# Side-chain swaps in a minibinder against a Leptospira cupin domain

A surface rich in aliphatic and aromatic side chains poses a problem of fit: a binder must cover it closely while leaving buried polar groups with partners. The site examined here, on a cupin domain-containing protein from Leptospira, was such a surface, built from strands, loops and a helical flank. Candidates derived from a 79-residue helical minibinder were each compared with the working design, the best one found up to that point. All structures and binding effects were computed with a model, and none was measured.

Target sequence: MKLKSKEYLFEKDYGVWATRINNLFSELNQAPFEMAITKISCGETIKKHNHDESEIFILFQGSRLSASINNQTLVLNNGDMIYTDPHEFHEFTNNETEECILFSIWWKQT

Starting binder sequence: MDEEFAEIIREAIARLFRIFRRKGLNSIDDLILFVQAFIIFLEGIFNMTEEEVEEIVEEAIEEVEEERRERRRRRRRRR

Here is the predicted structure of the unmutated complex.
């Protein structure tokens, strides 16, 4: 079945504006993964948190996004990807003027 | 479309696909659903045409599958 384009609605999530793609499409209700797009403006932070899912983050727009994974700091540039194992704490801060667009997908390991 | 951005997207999809095949999200139906959702996301967020997104996705998938075939051939020759 082909999914159809829909208007995206961003909501506040962990201190930033995010849209969860799975909430837009009933076809994804049974999917073994969830996906989101997060917009991180200058000075904003995705609040530190963890969960029992594996997660992949990709920076599609922006540069020098500060990331902290289990208190280890690294910097993401456009096109960079990181993977977090279950329960690893993660936090992201944009100190640059350009808005960051961060894609994430998470799932439970089997 | 900006070729630099297209390269970023293609590389991202290829890297995602490699991780999914390795980390247990490897049911063909679930992979198809992921690809469909990702295509729609790219179309809507980045104002790309369906044809642009499908071409990039197909190239990324083929890259990953060719790498897997080449890696298997190399291991067999070493043994």
């Amino acid at each position: 079945m082909k999914l159809k384009s829909k208007e995206y609605l961003f909501e506040k999530d962990y201190g930033v504006w995010a849209t969860r793609i799975n909430n837009l499409f009933s076809e994804l209700n049974q999917a073994p993964f969830e996906m989101a797009i997060t917009k991180i403006s200058c000075g904003e932070t995705i609040k530190k948190h963890n969960h029992d899912e594996s997660e992949i983050f990709i920076l599609f727009q922006g540069s020098r996004l500060s990331a902290s994974i289990n208190n280890q700091t690294l910097v993401l540039n456009n096109g960079d990807m990181i993977y977090t194992d279950p329960h690893e704490f993660h936090e992201f801060t944009n100190n640059e003027t350009e808005e960051c667009i961060l894609f994430s997908i998470w799932w439970k390991q089997t | 479309m900006d070729e630099e951005f297209a390269e970023i997207i293609r590389e991202a999809i290829a890297r995602l696909f490699r991780i999914f095949r390795r980390k247990g999200l490897n049911s063909i139906d679930d992979l198809i659903l992921f690809v469909q959702a990702f295509i729609i996301f790219l179309e809507g967020i980045f104002n790309m045409t369906e044809e642009e997104v499908e071409e990039i996705v197909e190239e990324a998938i083929e890259e990953v599958e060719e790498e897997r075939r080449e890696r298997r051939r190399r291991r067999r020759r070493r043994r």

## The rim of the interface

The first candidate changed the binder's isoleucine 8 to threonine and lysine 23 to valine. These helix 1 residues had rested against the target's Asn78 and Gly79, and its Tyr83 and Trp107, respectively. Relative to the starting design, the pair weakened the predicted interaction. No reliable bound structure emerged, so neither swap could be singled out.

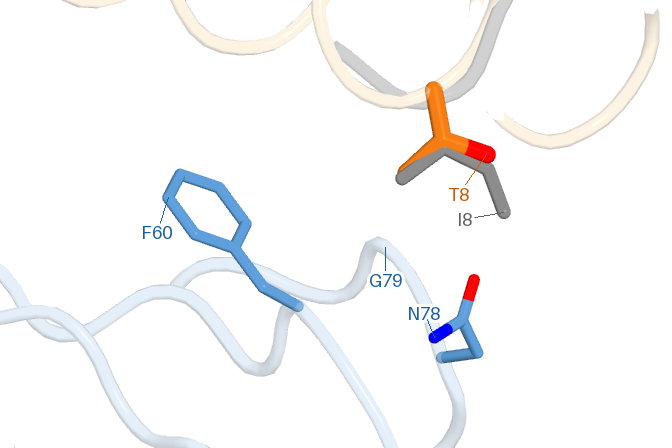
Isoleucine 8 to threonine near target Phe60, Asn78 and Gly79, with the old side chain in gray, the new one in orange and target residues in blue. The close-ups each come from a single predicted structure, whose polar contacts are dashed; some don't hold up in repeat predictions, and the text doesn't count them.

The next swap was phenylalanine 46 to leucine, in helix 2, where the ring had met the target's Phe60 and Ile101. With leucine in place, predicted binding was weaker than for the starting design. The complex could not be modelled with confidence, but a smaller, branched side chain may have been a poor substitute for the flat ring.

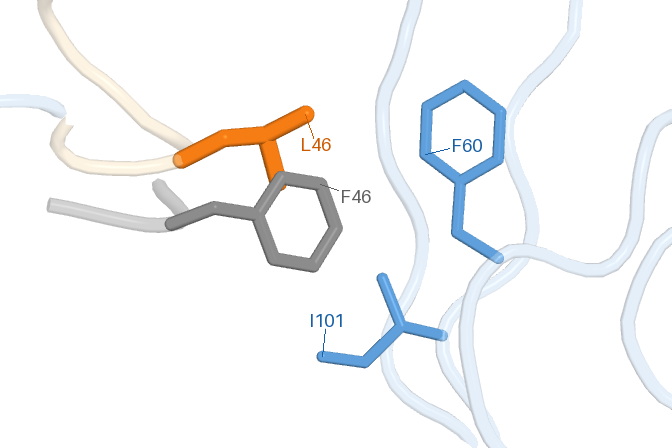
Phenylalanine 46 to leucine, with target Phe60 and Ile101.

Phenylalanine 20 to leucine, in helix 1, was paired with leucine 25 to valine, in the following loop. Both original residues had touched the target's Trp107, with Phe20 also reaching Ile105 and Leu25 reaching Pro32. The pair seemed to leave predicted complex formation about the same and was not kept. Leu20 retained the ring's partners, while Val25 exchanged Pro32 for the target's Phe33. Although binder residues Ile8 and Phe41 lost some contact, this edge apparently tolerated smaller hydrophobic groups.

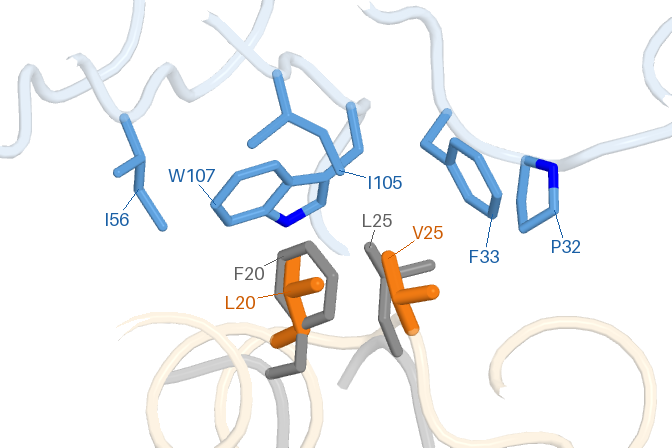
Phenylalanine 20 to leucine and leucine 25 to valine, with target Pro32, Phe33, Ile105 and Trp107.

## Helix 1 against the strands

Alanine 12 to asparagine replaced a methyl group that had sat against the target's Ile58 and Phe60. This swap improved predicted binding, and the candidate became the working design. Asn12 stayed against Ile58 and formed a hydrogen bond to the backbone of the target's Gly79. A short amide probably suited this spot because a backbone partner lay just beside the hydrophobic patch.

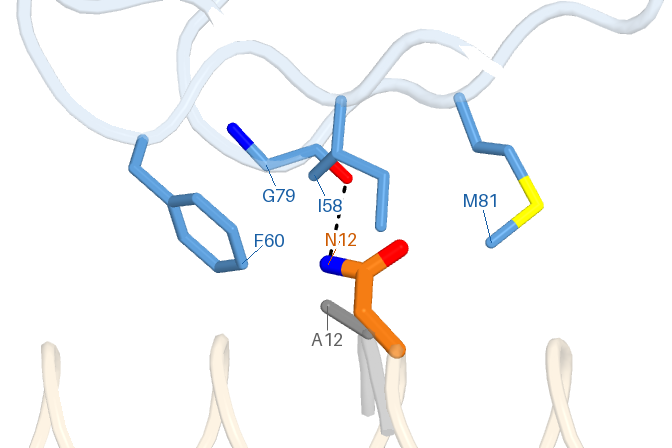
Alanine 12 to asparagine, with target Ile58, Phe60, Gly79 and Met81.

One turn along the helix, leucine 16 to lysine altered a residue nestled among the target's Ile56, Ile58 and Met81. Relative to the working design, the predicted interaction was much weaker. The model found no dependable binding arrangement. A likely cause was the cost of burying a charge among nonpolar side chains.

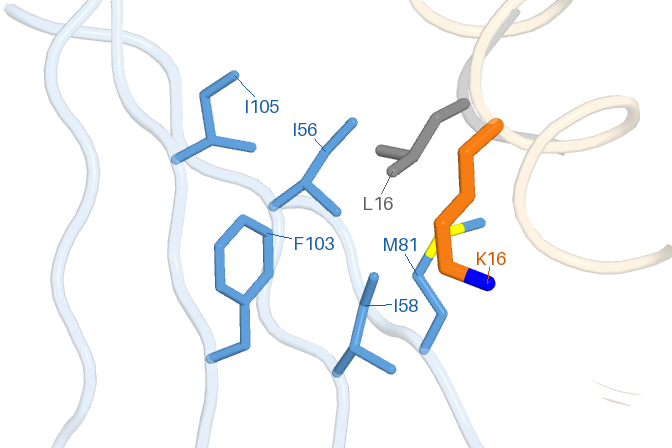
Leucine 16 to lysine, with target Ile56, Ile58, Met81, Phe103 and Ile105.

Another candidate changed isoleucine 8 to glutamate. In the working design, the isoleucine only grazed the target's Phe60, Asn78 and Gly79. With glutamate in place, predicted binding was far weaker. Glu8 lay against Gly79 and hydrogen-bonded to its backbone, but the binder's Phe5 lost the target's Phe60 and its Phe46 lost Ile101. The new bond apparently did not repay the placement of a charged group here and the loosened packing nearby.

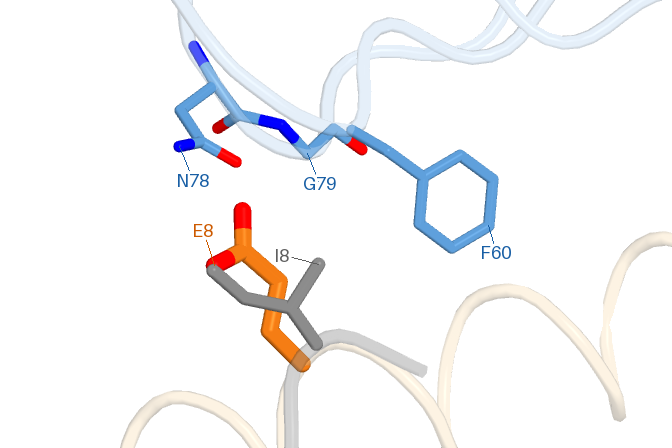
Isoleucine 8 to glutamate, with target Phe60, Asn78 and Gly79.

## The central face of the two helices

Leucine 33 to aspartate and phenylalanine 41 to leucine were made together in helix 2. Leu33 had contacted the target's Leu28 and Ala31, and Phe41 its Ile21, Ile37, Phe60 and Phe103. The combination seemed to strongly disfavor complex formation in the model. Asp33 merely brushed the target's Leu3, while Leu41 touched Tyr8 and Ile21 and no longer reached the strands. Both positions had given up hydrophobic contacts, and either could have caused the decline.

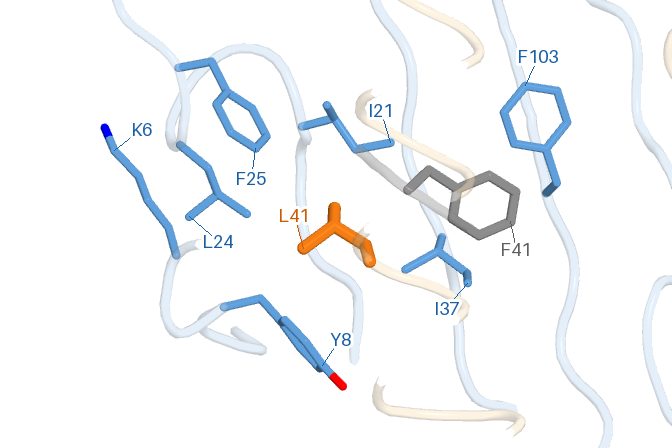
Phenylalanine 41 to leucine, with target Tyr8, Ile21, Ile37 and Phe103.

Leucine 16 to tyrosine revisited the helix 1 position facing the target's Ile56, Ile58 and Met81. The swap greatly worsened predicted binding and yielded no trustworthy structure of the complex. Together with the lysine result, this suggested a pocket ill suited to long side chains with polar tips, and the rigid ring may also have been too bulky.

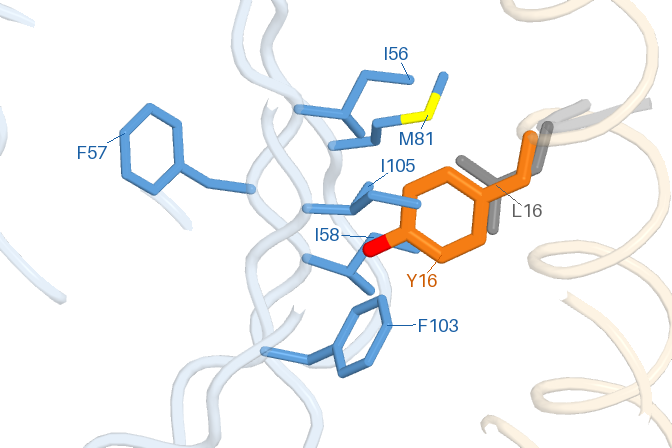
Leucine 16 to tyrosine, with target Ile56, Ile58, Met81 and Phe103.

Alanine 37 to glycine removed a helix 2 methyl group that had touched the target's Leu28 and Met35. Relative to the working design, this made the predicted interaction much stronger, and it was carried forward alongside Asn12. Gly37 itself made only faint contact with the target's Ile21, Phe25 and Met35. However, the binder's Leu33 and Gln36 both gained the target's Phe25, and Leu33 also reached Gln30. Glycine usually costs helix stability, but here it probably let helix 2 settle more closely against the target's helical flank.

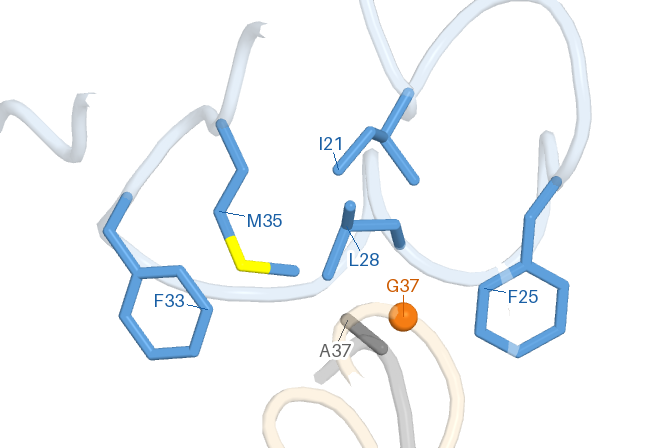
Alanine 37 to glycine, with target Ile21, Phe25, Leu28 and Met35.

## The far end of helix 2

Phenylalanine 46 to methionine exchanged a ring that now touched the target's Phe60, Gln61 and Ile101. With methionine in place, predicted binding was far weaker than for the working design. Met46 kept Phe60 and Ile101 but missed Gln61, and the binder's Phe5 and Ile8 both lost Phe60, despite some new contacts elsewhere. As with leucine, hydrophobicity alone seemed insufficient, perhaps because the ring helped organize the cluster around Phe60.

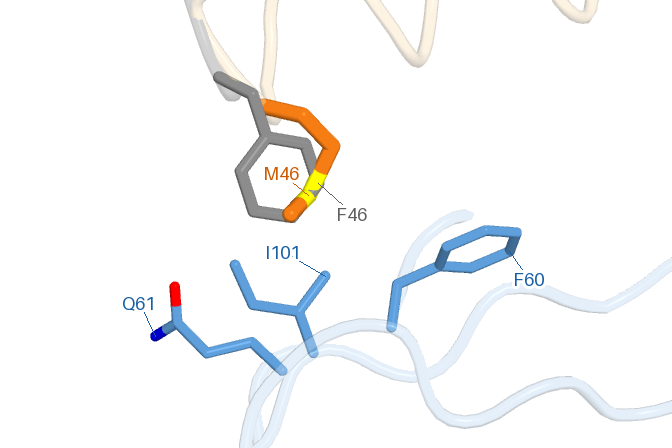
Phenylalanine 46 to methionine, with target Phe60, Gln61 and Ile101.

Next door, isoleucine 45 to phenylalanine enlarged a residue lying against the target's Phe10, Ile37 and Ile101. The swap seemed to disfavor predicted complex formation and was dropped. Phe45 kept those partners and added the target's Ser5 and Tyr8, while the binder's Asn12 and Ile19 also gained contact. The contacts therefore did not explain the result.

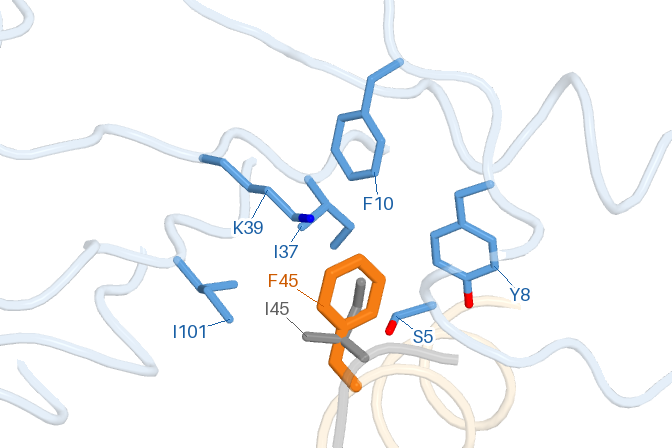
Isoleucine 45 to phenylalanine, with target Ser5, Tyr8, Phe10, Ile37 and Ile101.

## Core and outlying positions

One candidate combined leucine 16 to methionine with lysine 23 to histidine. Leu16 had occupied the target's Ile56, Ile58 and Met81 pocket, and Lys23 had lain along Tyr83 and hydrogen-bonded to it. The pair improved predicted binding, and both swaps joined the working design.

Met16 kept Ile56 and Ile58 and reached the target's Phe103 instead of Met81. His23 retained the interactions with Tyr83, added a hydrogen bond to Gln109 and leaned on Trp107, which the binder's Ile19 also gained. A flexible, nonpolar chain plausibly fitted where lysine and tyrosine had not, and a polar ring could suit the aromatic rim. Neither swap was tested alone, so the credit could not be divided.

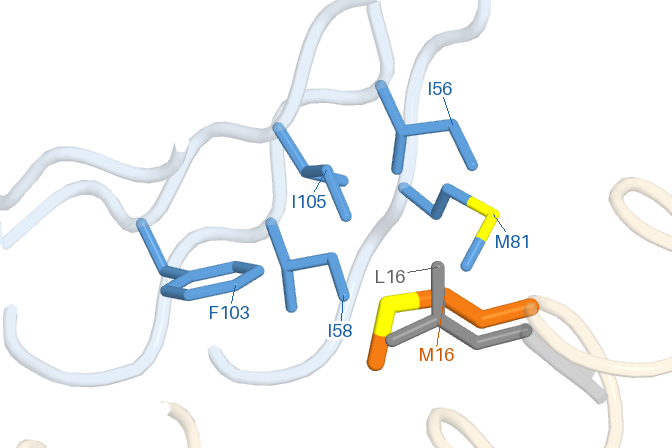
Leucine 16 to methionine, with target Ile56, Ile58, Met81 and Phe103.

Isoleucine 40 to valine was then made along with phenylalanine 46 to methionine. Ile40 had touched the target's Phe25 and formed a backbone hydrogen bond to Tyr8, while Phe46 had met Phe60, Gln61 and Ile101. Relative to the working design, the predicted interaction was much weaker. Val40 kept the hydrogen bond but traded Phe25 for the target's Leu3, Tyr8 and Ile21. Met46 again missed Gln61, and the binder's Ile8 lost Phe60. The earlier methionine result made position 46 a likely contributor.

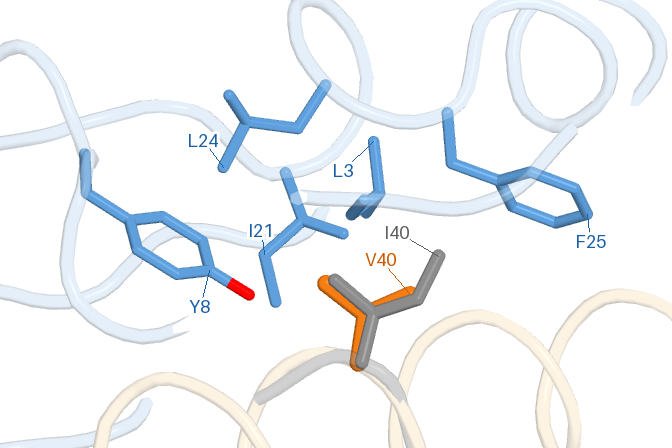
Isoleucine 40 to valine, with target Leu3, Tyr8, Ile21 and Phe25.

Methionine 1 to valine altered the binder's N-terminus, which had no persistent contact with the target. With valine in place, predicted binding was about the same, and the working design stood. Val1 also stayed clear of the target, which probably accounted for the lack of effect.

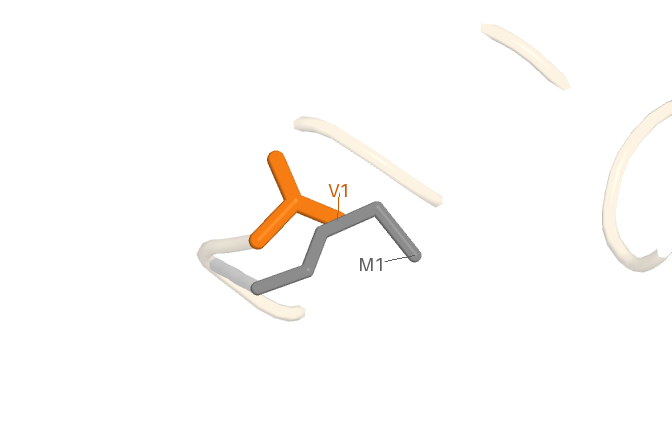
Methionine 1 to valine, with no target residue near enough to be drawn.

Isoleucine 45 to phenylalanine was paired with valine 53 to isoleucine. Ile45 now touched the target's Tyr8, Ile37 and Ile101, whereas Val53, in helix 3, lay outside the interface. The pair seemed to leave predicted complex formation essentially unaffected and was not adopted. Phe45 added the target's Ser5 and Phe10, and Ile53 remained uninvolved. The difference from the earlier Phe45 result could have reflected Ile53 or the changed background, but neither candidate suggested a benefit from the larger ring.

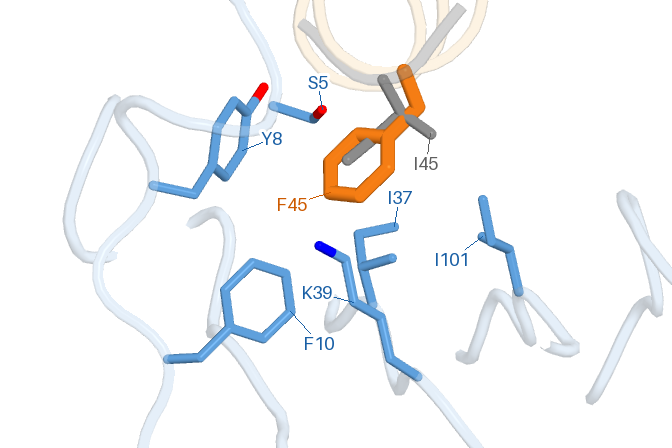
Isoleucine 45 to phenylalanine, with target Ser5, Tyr8, Phe10, Ile37 and Ile101.

Phenylalanine 46 to methionine was also made alone in this working design, where the ring still met the target's Phe60, Gln61 and Ile101. It worsened predicted binding and was discarded. Once more, Met46 fell short of Gln61 and the binder's Ile8 lost Phe60, supporting a role for the ring in that cluster. The decline was smaller than with Val40 present, suggesting that the valine had carried a cost of its own.

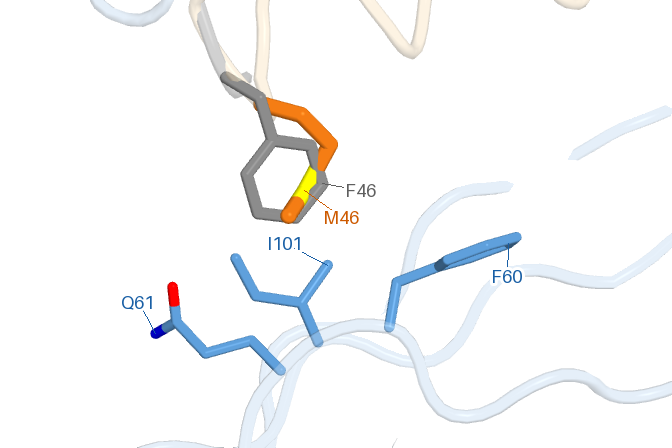
Phenylalanine 46 to methionine, with target Phe60, Gln61 and Ile101.

## The resulting design and the target's preferences

The best design overall carried Asn12, Met16, His23 and Gly37. Its interface was modelled with confidence, and its predicted binding was far stronger than that of the starting design.

Final binder sequence: MDEEFAEIIRENIARMFRIFRRHGLNSIDDLILFVQGFIIFLEGIFNMTEEEVEEIVEEAIEEVEEERRERRRRRRRRR

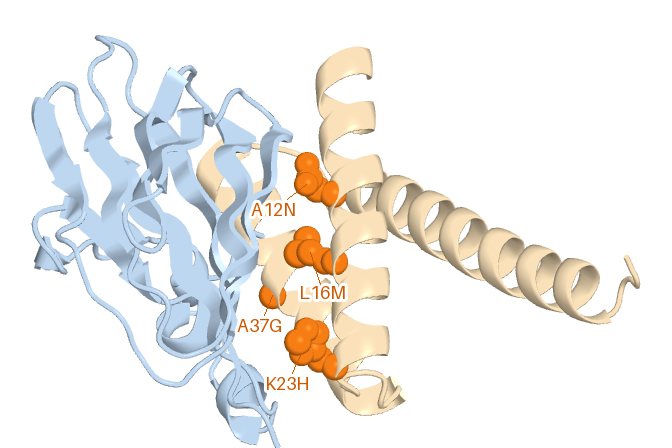
The final complex, with the target in pale blue, the binder in pale orange and the side chains that differ from the start as orange spheres.

The predictions favored a hydrophobic core with a closely matched shape. Binder position 16 suited leucine or methionine against the target's Ile56 and Ile58, and position 46 preferred phenylalanine beside Phe60, Gln61 and Ile101. The binder's Phe34, Phe38 and Phe41 covered the strands between them, although none was varied alone. At position 37, glycine was favored over alanine, apparently letting the binder's Leu33 and Gln36 reach the target's Phe25.

Polar groups were favored at the rim where they had partners: asparagine at binder position 12 for the target's Gly79 backbone and, on evidence shared with Met16, histidine at 23 for Tyr83 and Gln109. Positions 20 and 25 tolerated smaller hydrophobic residues, while isoleucine remained the preferred choice at 8, 40 and 45. The predictions argued against glutamate at 8, lysine or tyrosine at 16, leucine or methionine at 46, and the combination of Asp33 with Leu41. They also argued against treating an added contact or hydrogen bond as a gain in itself.